# Reading a nanobody interface, mutation by mutation

The target was a bacterial DUF6876 domain-containing protein, possibly a single domain of it, and the binder was a nanobody of 116 residues.

Target sequence: MKGHKMHLEIQDLSQFTGTQYWYKNSLFPGYTYTDGVKYVATQANAYWLMDAILSHQLIPKVKRELFQQWTLTLTENSAAVLVCDDGNDNVVMQIHIAFTDFPLSEIKMYLTNKVLLLPSEY

Starting nanobody: EVQLVESGGGLVQAGGSLGLSCSASGLTSGTLATGWYRQAPGKQREFVARIFFTGVTDYADTVKGRFTISRDNAKNTVYLQMNSLKPEDTAVYYCSSLDGNYEEYWGQGTLVTVSS

Folding the sequences together gives this model.
Amino acid sequence: MKGHKMHLEIQDLSQFTGTQYWYKNSLFPGYTYTDGVKYVATQANAYWLMDAILSHQLIPKVKRELFQQWTLTLTENSAAVLVCDDGNDNVVMQIHIAFTDFPLSEIKMYLTNKVLLLPSEY
Amino acid sequence: EVQLVESGGGLVQAGGSLGLSCSASGLTSGTLATGWYRQAPGKQREFVARIFFTGVTDYADTVKGRFTISRDNAKNTVYLQMNSLKPEDTAVYYCSSLDGNYEEYWGQGTLVTVSS
Repeated sequence: MKGHKMHLEIQDLSQFTGTQYWYKNSLFPGYTYTDGVKYVATQANAYWLMDAILSHQLIPKVKRELFQQWTLTLTENSAAVLVCDDGNDNVVMQIHIAFTDFPLSEIKMYLTNKVLLLPSEY
Repeated sequence: EVQLVESGGGLVQAGGSLGLSCSASGLTSGTLATGWYRQAPGKQREFVARIFFTGVTDYADTVKGRFTISRDNAKNTVYLQMNSLKPEDTAVYYCSSLDGNYEEYWGQGTLVTVSS
């Protein structure tokens, strides 16, 4: 695990209005992620979230969605729910996360054209 | 020290079945994925199957529908059930695990021979 856990605040994400670089995911090299997603992953020690989203691209009903909205929402007892929808409130998949120390109560990421990005970068 | 120990290899007739297991110890940084690779004599090592920490599985096209990967987290063991075996499945099968720091570990391999 690289680095130590850092505090991440939602207002820190607004600085990411586009991306200068596209980074390859180590586990799923057909996908890339933006400066904003890299910031979240490094500051919140949350590469696992990226890996969880990208691993579900192996599931046909998820992969065929051209635009995916992924929302992580913290619930009680340090649990969370990770939901993929099509951007039109149609849920495609829902995954329960038994435990996470993610520092925000909610975070949203988009996946489109094999690029994982923050909504502010869309 | 991280150790991955494969077992279950052997000789089997074409059309038969064989189960492999991979027992892991010493993985203190968690596990992102564990999988199976194989290498036939004179060939490059090729991907067979893997299972991610999320439970999602991935298979090479040549084994889809015939092989099933599964995991028992309580035993730190990953299994590969191989059905409808063909002579071209003959290879040394290696277990590989990727930990939470993206460090890759390999077992010693177990030989599977499928006779025609």

Every structure and outcome here reflects a prediction model's picture of the interface, and none was measured in a laboratory. Numbering runs sequentially along each chain, without an antibody scheme, and all mutations are in the binder.

The starting design laid its CDR2 loop along a helical stretch of the target. Binder Phe52 rested on target Leu27, Phe28, Ser55 and Leu58, and binder Phe53 on target Trp48 and Ala52. Binder Thr54 sat against target Ala52 and His56 and hydrogen-bonded to Ser55. Binder Val56 met target Ser55, His56 and Leu58, the last also touched by binder Asp58.

From CDR3, Leu98 reached the target's loop residue Leu27, while binder Tyr102 lay on target Ser26 and hydrogen-bonded to Asp51. This design was the initial running best.

## 1. Binder positions 53, 56 and 100

Mutant: p.Phe53Trp, p.Val56Ile and p.Gly100Phe; predicted classification: affinity-reducing. The first two enlarged side chains already facing the target helix, and the third put a ring on a CDR3 position with no stable contact. The model could not place the mutant reliably, so no individual cause could be identified.

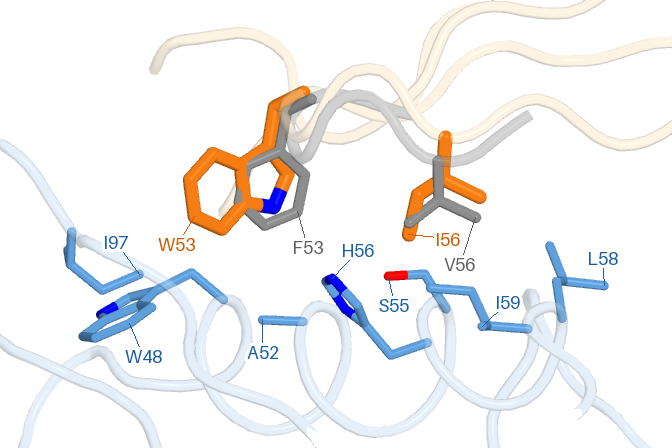
Binder p.Val56Ile and p.Phe53Trp near target Trp48, Ala52, His56 and Leu58, with old side chains gray, new ones orange and target residues blue. Dashes in these pictures mark polar contacts in a single prediction; some don't hold up in repeat predictions, and the text doesn't count them.

## 2. Binder positions 29 and 54

With p.Ser29Leu and p.Thr54Asp, predicted binding came out much weaker than for the running best. Ser29, in CDR1, had made no lasting contact, whereas Thr54 had hydrogen-bonded to target Ser55. No dependable pose emerged, and the change at the interface was the likelier suspect.

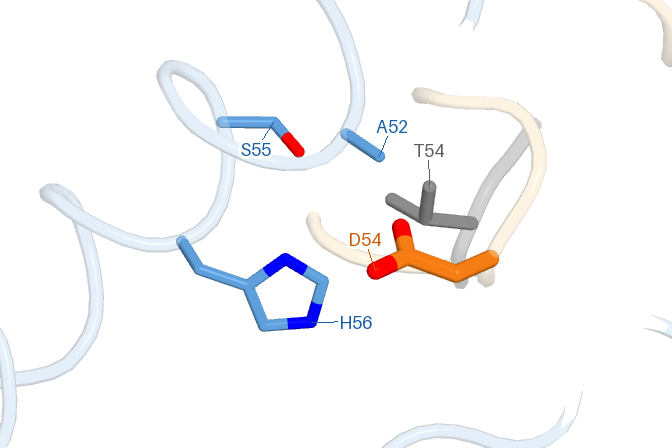
Binder p.Thr54Asp beside target Ala52, Ser55 and His56.

## 3. Binder position 54

By the model's reckoning, the p.Thr54Asp variant was a far weaker binder than the running best. This mutation alone sufficed to leave the pose uncertain. Threonine offers both a hydroxyl and a methyl group, which probably suited target Ser55 and Ala52. Aspartate brings a charge that is costly to shield from water.

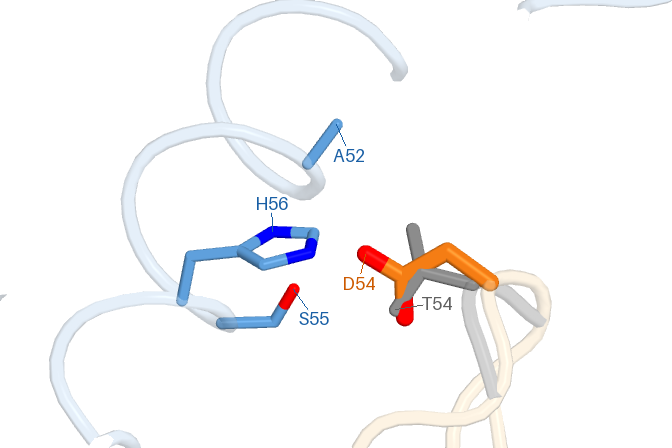
Binder p.Thr54Asp, overlaid on the earlier design's pose, with target Ala52, Ser55 and His56.

## 4. Binder position 53

Mutant: p.Phe53Trp; predicted classification: affinity-neutral. Tryptophan kept phenylalanine's contacts with target Trp48 and Ala52, reached Ile97, and hydrogen-bonded to the Trp48 backbone, as its ring NH allows. However, binder Thr54 and Tyr102 lost their hydrogen bonds to target Ser55 and Asp51. Gains and losses may have cancelled, and the starting design stayed.

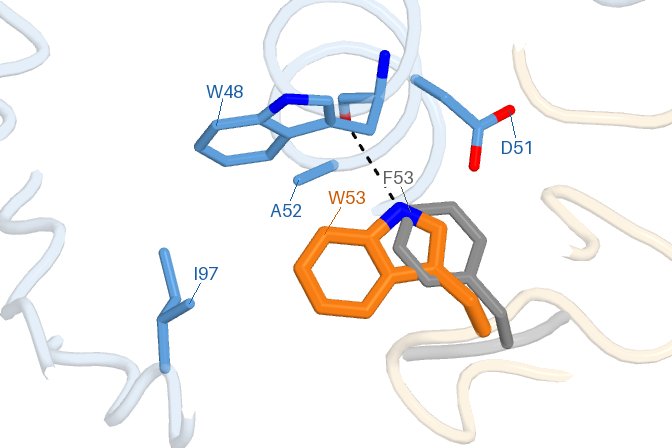
Binder p.Phe53Trp among target Trp48, Asp51, Ala52 and Ile97.

## 5. Binder positions 32, 52 and 56

With p.Leu32Trp, p.Phe52Tyr and p.Val56Ala, binding was predicted to be far weaker than for the running best. Leu32, in CDR1, had only grazed target Asp51. The other mutations added a hydroxyl and removed carbon near the target's hydrophobic Leu58. Either could have been costly, but no trustworthy pose was available to show it.

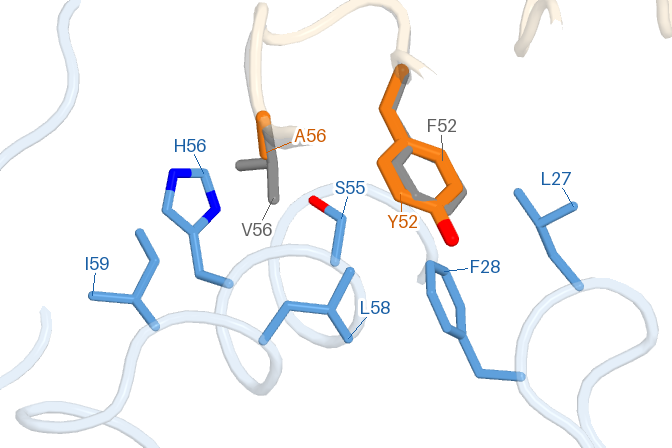
Binder p.Phe52Tyr and p.Val56Ala, overlaid on the earlier pose, near target Leu27, Phe28, His56 and Leu58.

## 6. Binder positions 58, 100 and 101

The model rated the p.Asp58Ile, p.Gly100Asn and p.Asn101Tyr variant a much weaker binder than the running best. Only Asp58 had been in steady contact, with target Leu58. Isoleucine might seem a natural partner for leucine, yet this combination found no convincing placement.

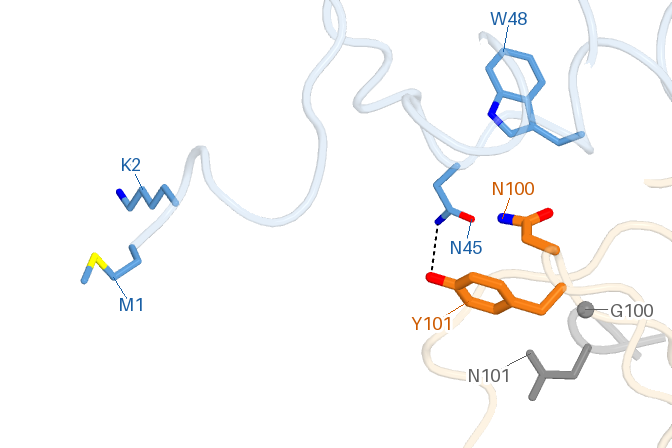
Binder p.Asn101Tyr and p.Gly100Asn with target Met1, Lys2, Asn45 and Trp48.

## 7. Binder positions 54 and 100

Mutant: p.Thr54Ser and p.Gly100Tyr; predicted classification: strongly affinity-reducing. Serine kept the hydroxyl but lacked the methyl group that may have helped threonine fit against target Ala52 and His56. Replacing glycine could also have restricted CDR3. The pose was unresolved, and the two effects could not be separated.

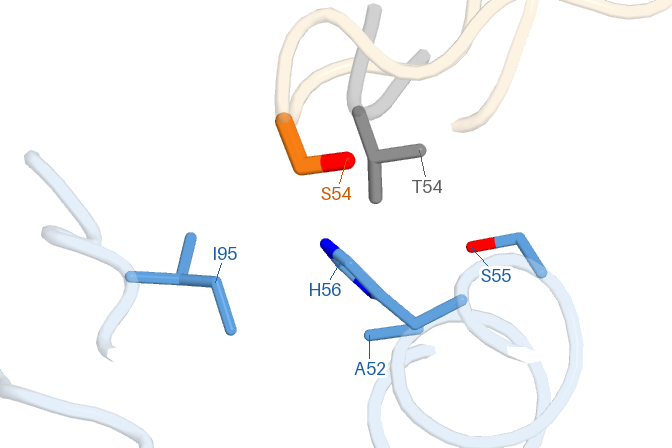
Binder p.Thr54Ser near target Ala52, Ser55, His56 and Ile95.

## 8. Binder positions 58, 100 and 102

With p.Asp58Glu, p.Gly100Asp and p.Tyr102Asp, modelled binding came out weaker than for the running best. The mutant had no reliable pose. Tyr102 had hydrogen-bonded to target Asp51, so an aspartate there may have replaced attraction with repulsion between like charges.

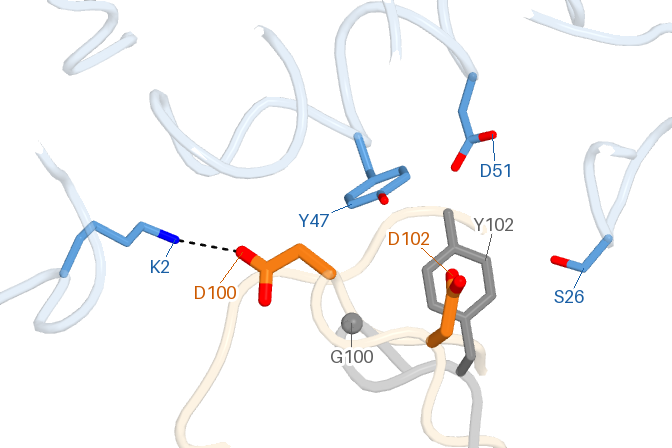
Binder p.Tyr102Asp and p.Gly100Asp with target Lys2, Ser26, Tyr47 and Asp51.

## 9. Binder positions 32, 53 and 98

By the model's reckoning, the p.Leu32Phe, p.Phe53Trp and p.Leu98Arg variant was a stronger binder than the running best. Trp53 again bonded to the backbone of target Trp48 and reached Ile97. Arg98 kept leucine's contact with target Leu27 and added a hydrogen bond to Ser26, as suits a long chain with a polar tip. Phe32 made no stable contact.

The pose shifted: binder Arg50 met target Leu27, and binder Tyr102 left target Ser26 and bonded to Asn25. Trp53 alone had been neutral, so its companions apparently mattered. All three mutations were carried forward.

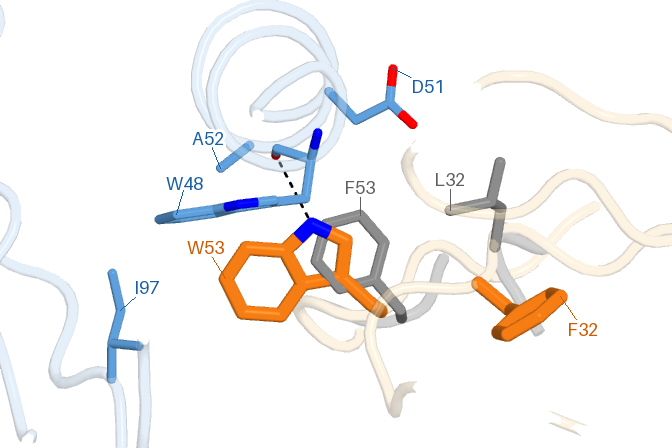
Binder p.Phe53Trp and p.Leu32Phe with target Trp48, Asp51, Ala52 and Ile97.

## 10. Binder positions 56, 98 and 100

Mutant: p.Val56Ile, p.Arg98Leu and p.Gly100Phe; predicted classification: affinity-neutral. Ile56 held target His56, Leu58 and Ile59 but not Ser55. Leu98 gave up the bond to target Ser26, and Phe100 exchanged glycine's backbone bond with target Tyr47 for packing on Trp48. The binder moved, and its Trp53 lost hold of target Trp48. New packing may have offset the lost bonds, and nothing was adopted.

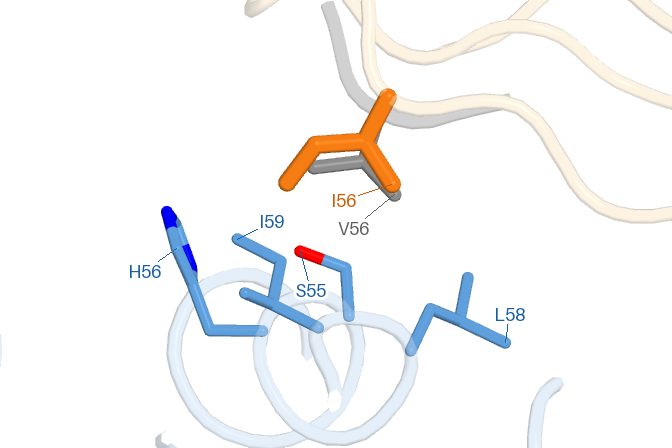
Binder p.Val56Ile against target Ser55, His56, Leu58 and Ile59.

## 11. Binder positions 52 and 58

With p.Phe52Tyr and p.Asp58Gly, predicted binding fell far below that of the running best. One mutation made the ring facing target Phe28 and Ser55 more polar, and the other removed the side chain touching target Leu58. The model settled on no clear arrangement, leaving the cause open.

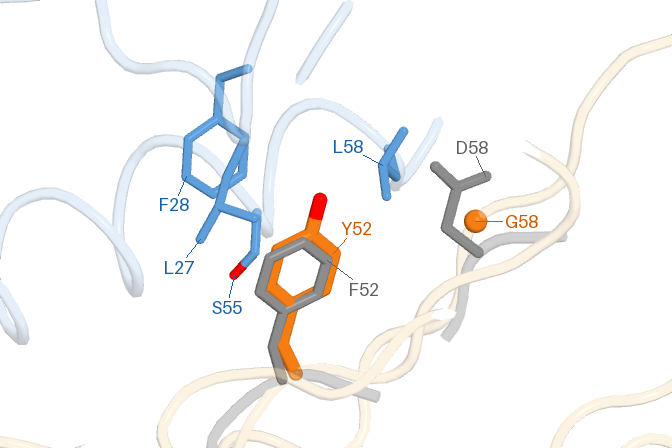
Binder p.Phe52Tyr and p.Asp58Gly near target Leu27, Phe28, Ser55 and Leu58.

## 12. Binder positions 29 and 56

The model judged the p.Ser29Leu and p.Val56Ile variant a far stronger binder than the running best. Ile56 met the same target residues as valine had (Ser55, His56, Leu58 and Ile59), perhaps filling the space more fully. Leu29, like serine, made no steady contact, though nearby binder Phe32 settled onto target Tyr47 and Trp48 as binder Thr31 left Trp48. Neither mutation could be credited alone, and both were kept.

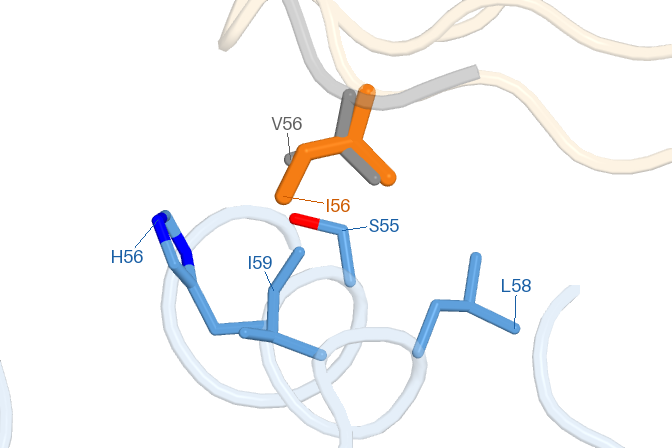
Binder p.Val56Ile with target Ser55, His56, Leu58 and Ile59.

## 13. Binder position 56

Mutant: p.Ile56Gln; predicted classification: strongly affinity-reducing. This single change left no credible pose. Isoleucine had lain against target Leu58 and Ile59, whose side chains offer an amide no hydrogen-bonding partners. The site therefore appeared to need a nonpolar residue.

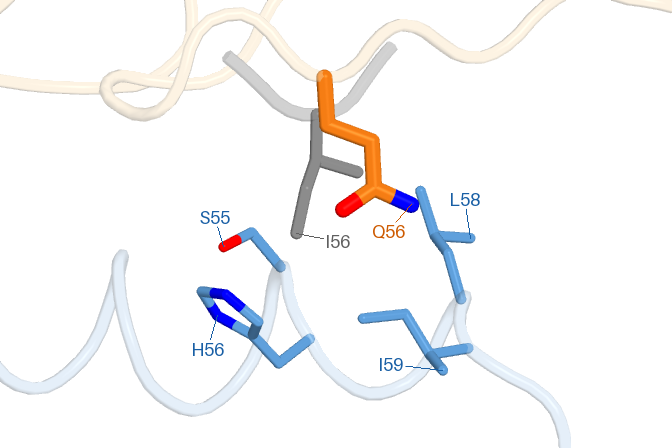
Binder p.Ile56Gln beside target Ser55, His56, Leu58 and Ile59.

## 14. Binder positions 58, 98 and 102

With p.Asp58Ile, p.Arg98Tyr and p.Tyr102Met, computed binding came out much weaker than for the running best. Ile58 still touched target Leu58, and Tyr98 reproduced arginine's contacts with target Ser26 and Leu27. Met102 lay on target Leu27 and Tyr47 but lost tyrosine's hydrogen bonds to Asn25 and Asp51. The missing hydroxyl was a plausible cause, though it was not isolated.

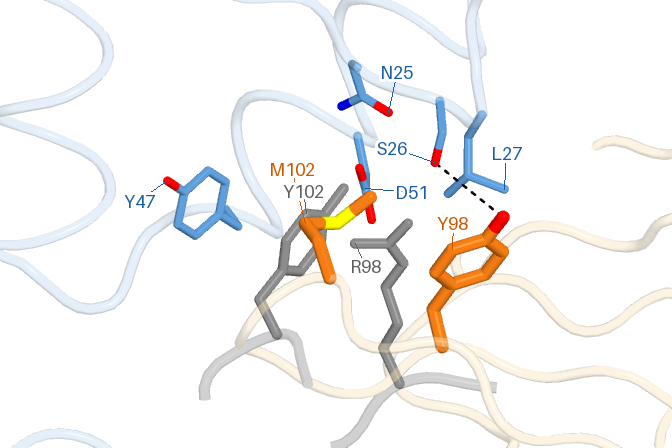
Binder p.Tyr102Met and p.Arg98Tyr among target Asn25, Ser26, Leu27, Tyr47 and Asp51.

## 15. Binder position 32

By the model's reckoning, the p.Phe32Leu variant was a stronger binder than the running best. Phenylalanine had rested on target Tyr47 and Trp48, whereas leucine made no stable contact, so the contacts did not explain the gain. This return to the starting residue was carried forward.

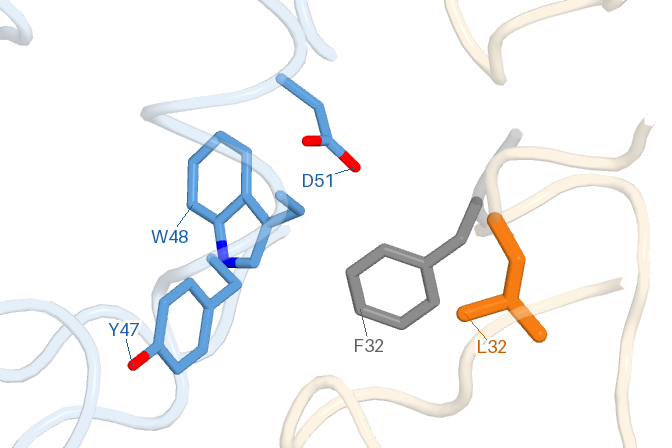
Binder p.Phe32Leu near target Tyr47, Trp48 and Asp51.

## 16. Binder positions 52, 56 and 98

Mutant: p.Phe52Leu, p.Ile56Leu and p.Arg98Asn; predicted classification: strongly affinity-reducing. Leu52 traded target Phe28 for Leu58, Leu56 retained only target Ile59, and the shorter Asn98 bonded to target Asn25 instead of Ser26. The pose changed, drawing binder Trp53 off target Trp48. Both leucines were hydrophobic, which suggested that shape mattered as well.

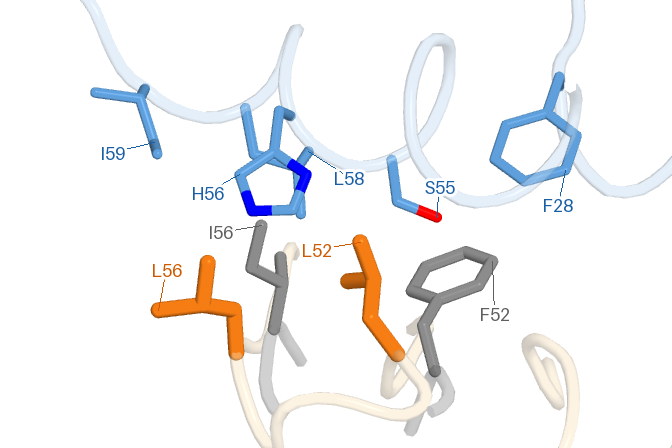
Binder p.Phe52Leu and p.Ile56Leu with target Phe28, Ser55, His56, Leu58 and Ile59.

## 17. Binder positions 52, 101 and 102

With p.Phe52Tyr, p.Asn101Ala and p.Tyr102Leu, predicted binding came out weaker than for the running best. Tyr52 kept phenylalanine's contacts, reached target Leu58 and bonded to the backbone of target Leu27. Ala101 shed faint contacts with target Asn45 and Tyr47. Leu102 held only target Tyr47, and losing the bonds to Asn25 and Asp51 may have outweighed the gains.

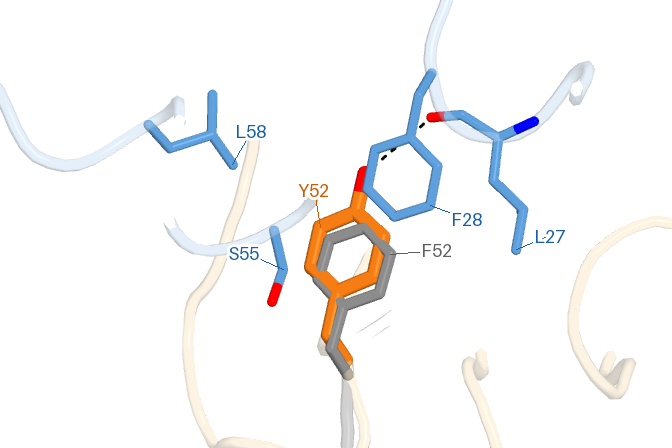
Binder p.Phe52Tyr with target Leu27, Phe28, Ser55 and Leu58.

## 18. Binder positions 58, 100 and 102

The model rated the p.Asp58Phe, p.Gly100Arg and p.Tyr102Arg variant a far weaker binder than the running best. Arginine at 102 might have paired with target Asp51, but no secure pose appeared. Lost tyrosine contacts, or added bulk beside target Tyr47 and Leu58, could have contributed.

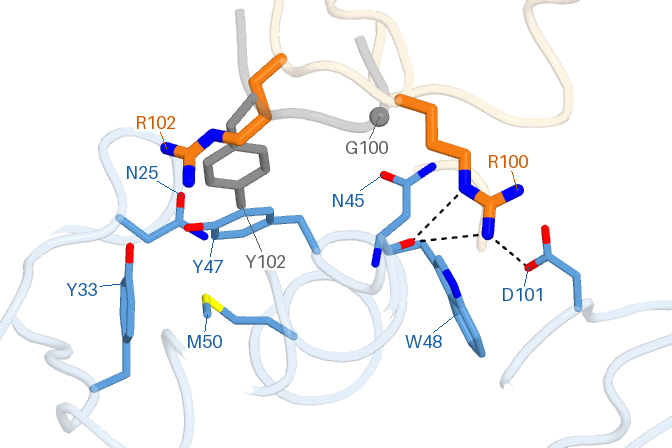
Binder p.Tyr102Arg and p.Gly100Arg near target Asn25, Asn45, Tyr47 and Trp48.

## The resulting design

The overall best was mutant 15, which differed from the start by p.Ser29Leu, p.Phe53Trp, p.Val56Ile and p.Leu98Arg. It was predicted to bind far better than the starting design, with a confidently modelled interface.

Final nanobody: EVQLVESGGGLVQAGGSLGLSCSASGLTLGTLATGWYRQAPGKQREFVARIFWTGITDYADTVKGRFTISRDNAKNTVYLQMNSLKPEDTAVYYCSSRDGNYEEYWGQGTLVTVSS

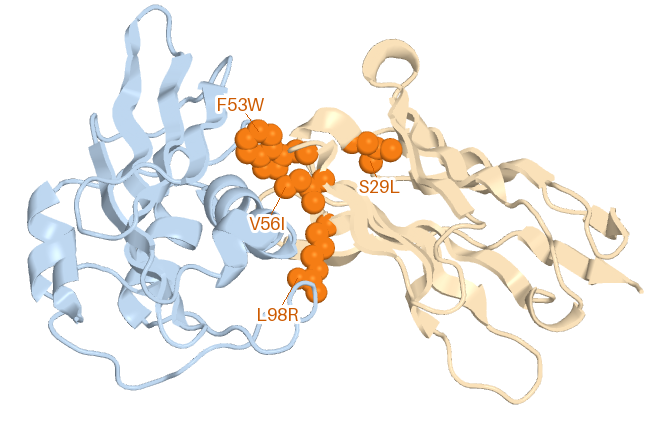
The whole final complex, with the target pale blue, the binder pale orange and side chains that differ from the start as orange spheres.

## What the predictions favored

Along the target helix, the predictions favored closely fitting CDR2 side chains: Phe52 against target Phe28 and Ser55, Trp53 bonded to the target Trp48 backbone, Thr54 bonded to target Ser55, and a branched, nonpolar Ile56 against target Leu58 and Ile59. In CDR3 they favored residues combining packing with hydrogen bonding: Arg98 for target Ser26 and Leu27, and Tyr102 for target Asn25, Tyr47 and Asp51. Trp53, Ile56, Arg98 and the noncontacting Leu29 entered only in combinations, so their separate contributions remained uncertain.

The clearest things to avoid in the binder were aspartate at 54 and glutamine at 56, and leucine was preferred to phenylalanine at 32. Every mutant replacing binder Phe52, Asp58 or Tyr102 also fared worse, and none replacing Gly100 improved, although other mutations always came with these changes.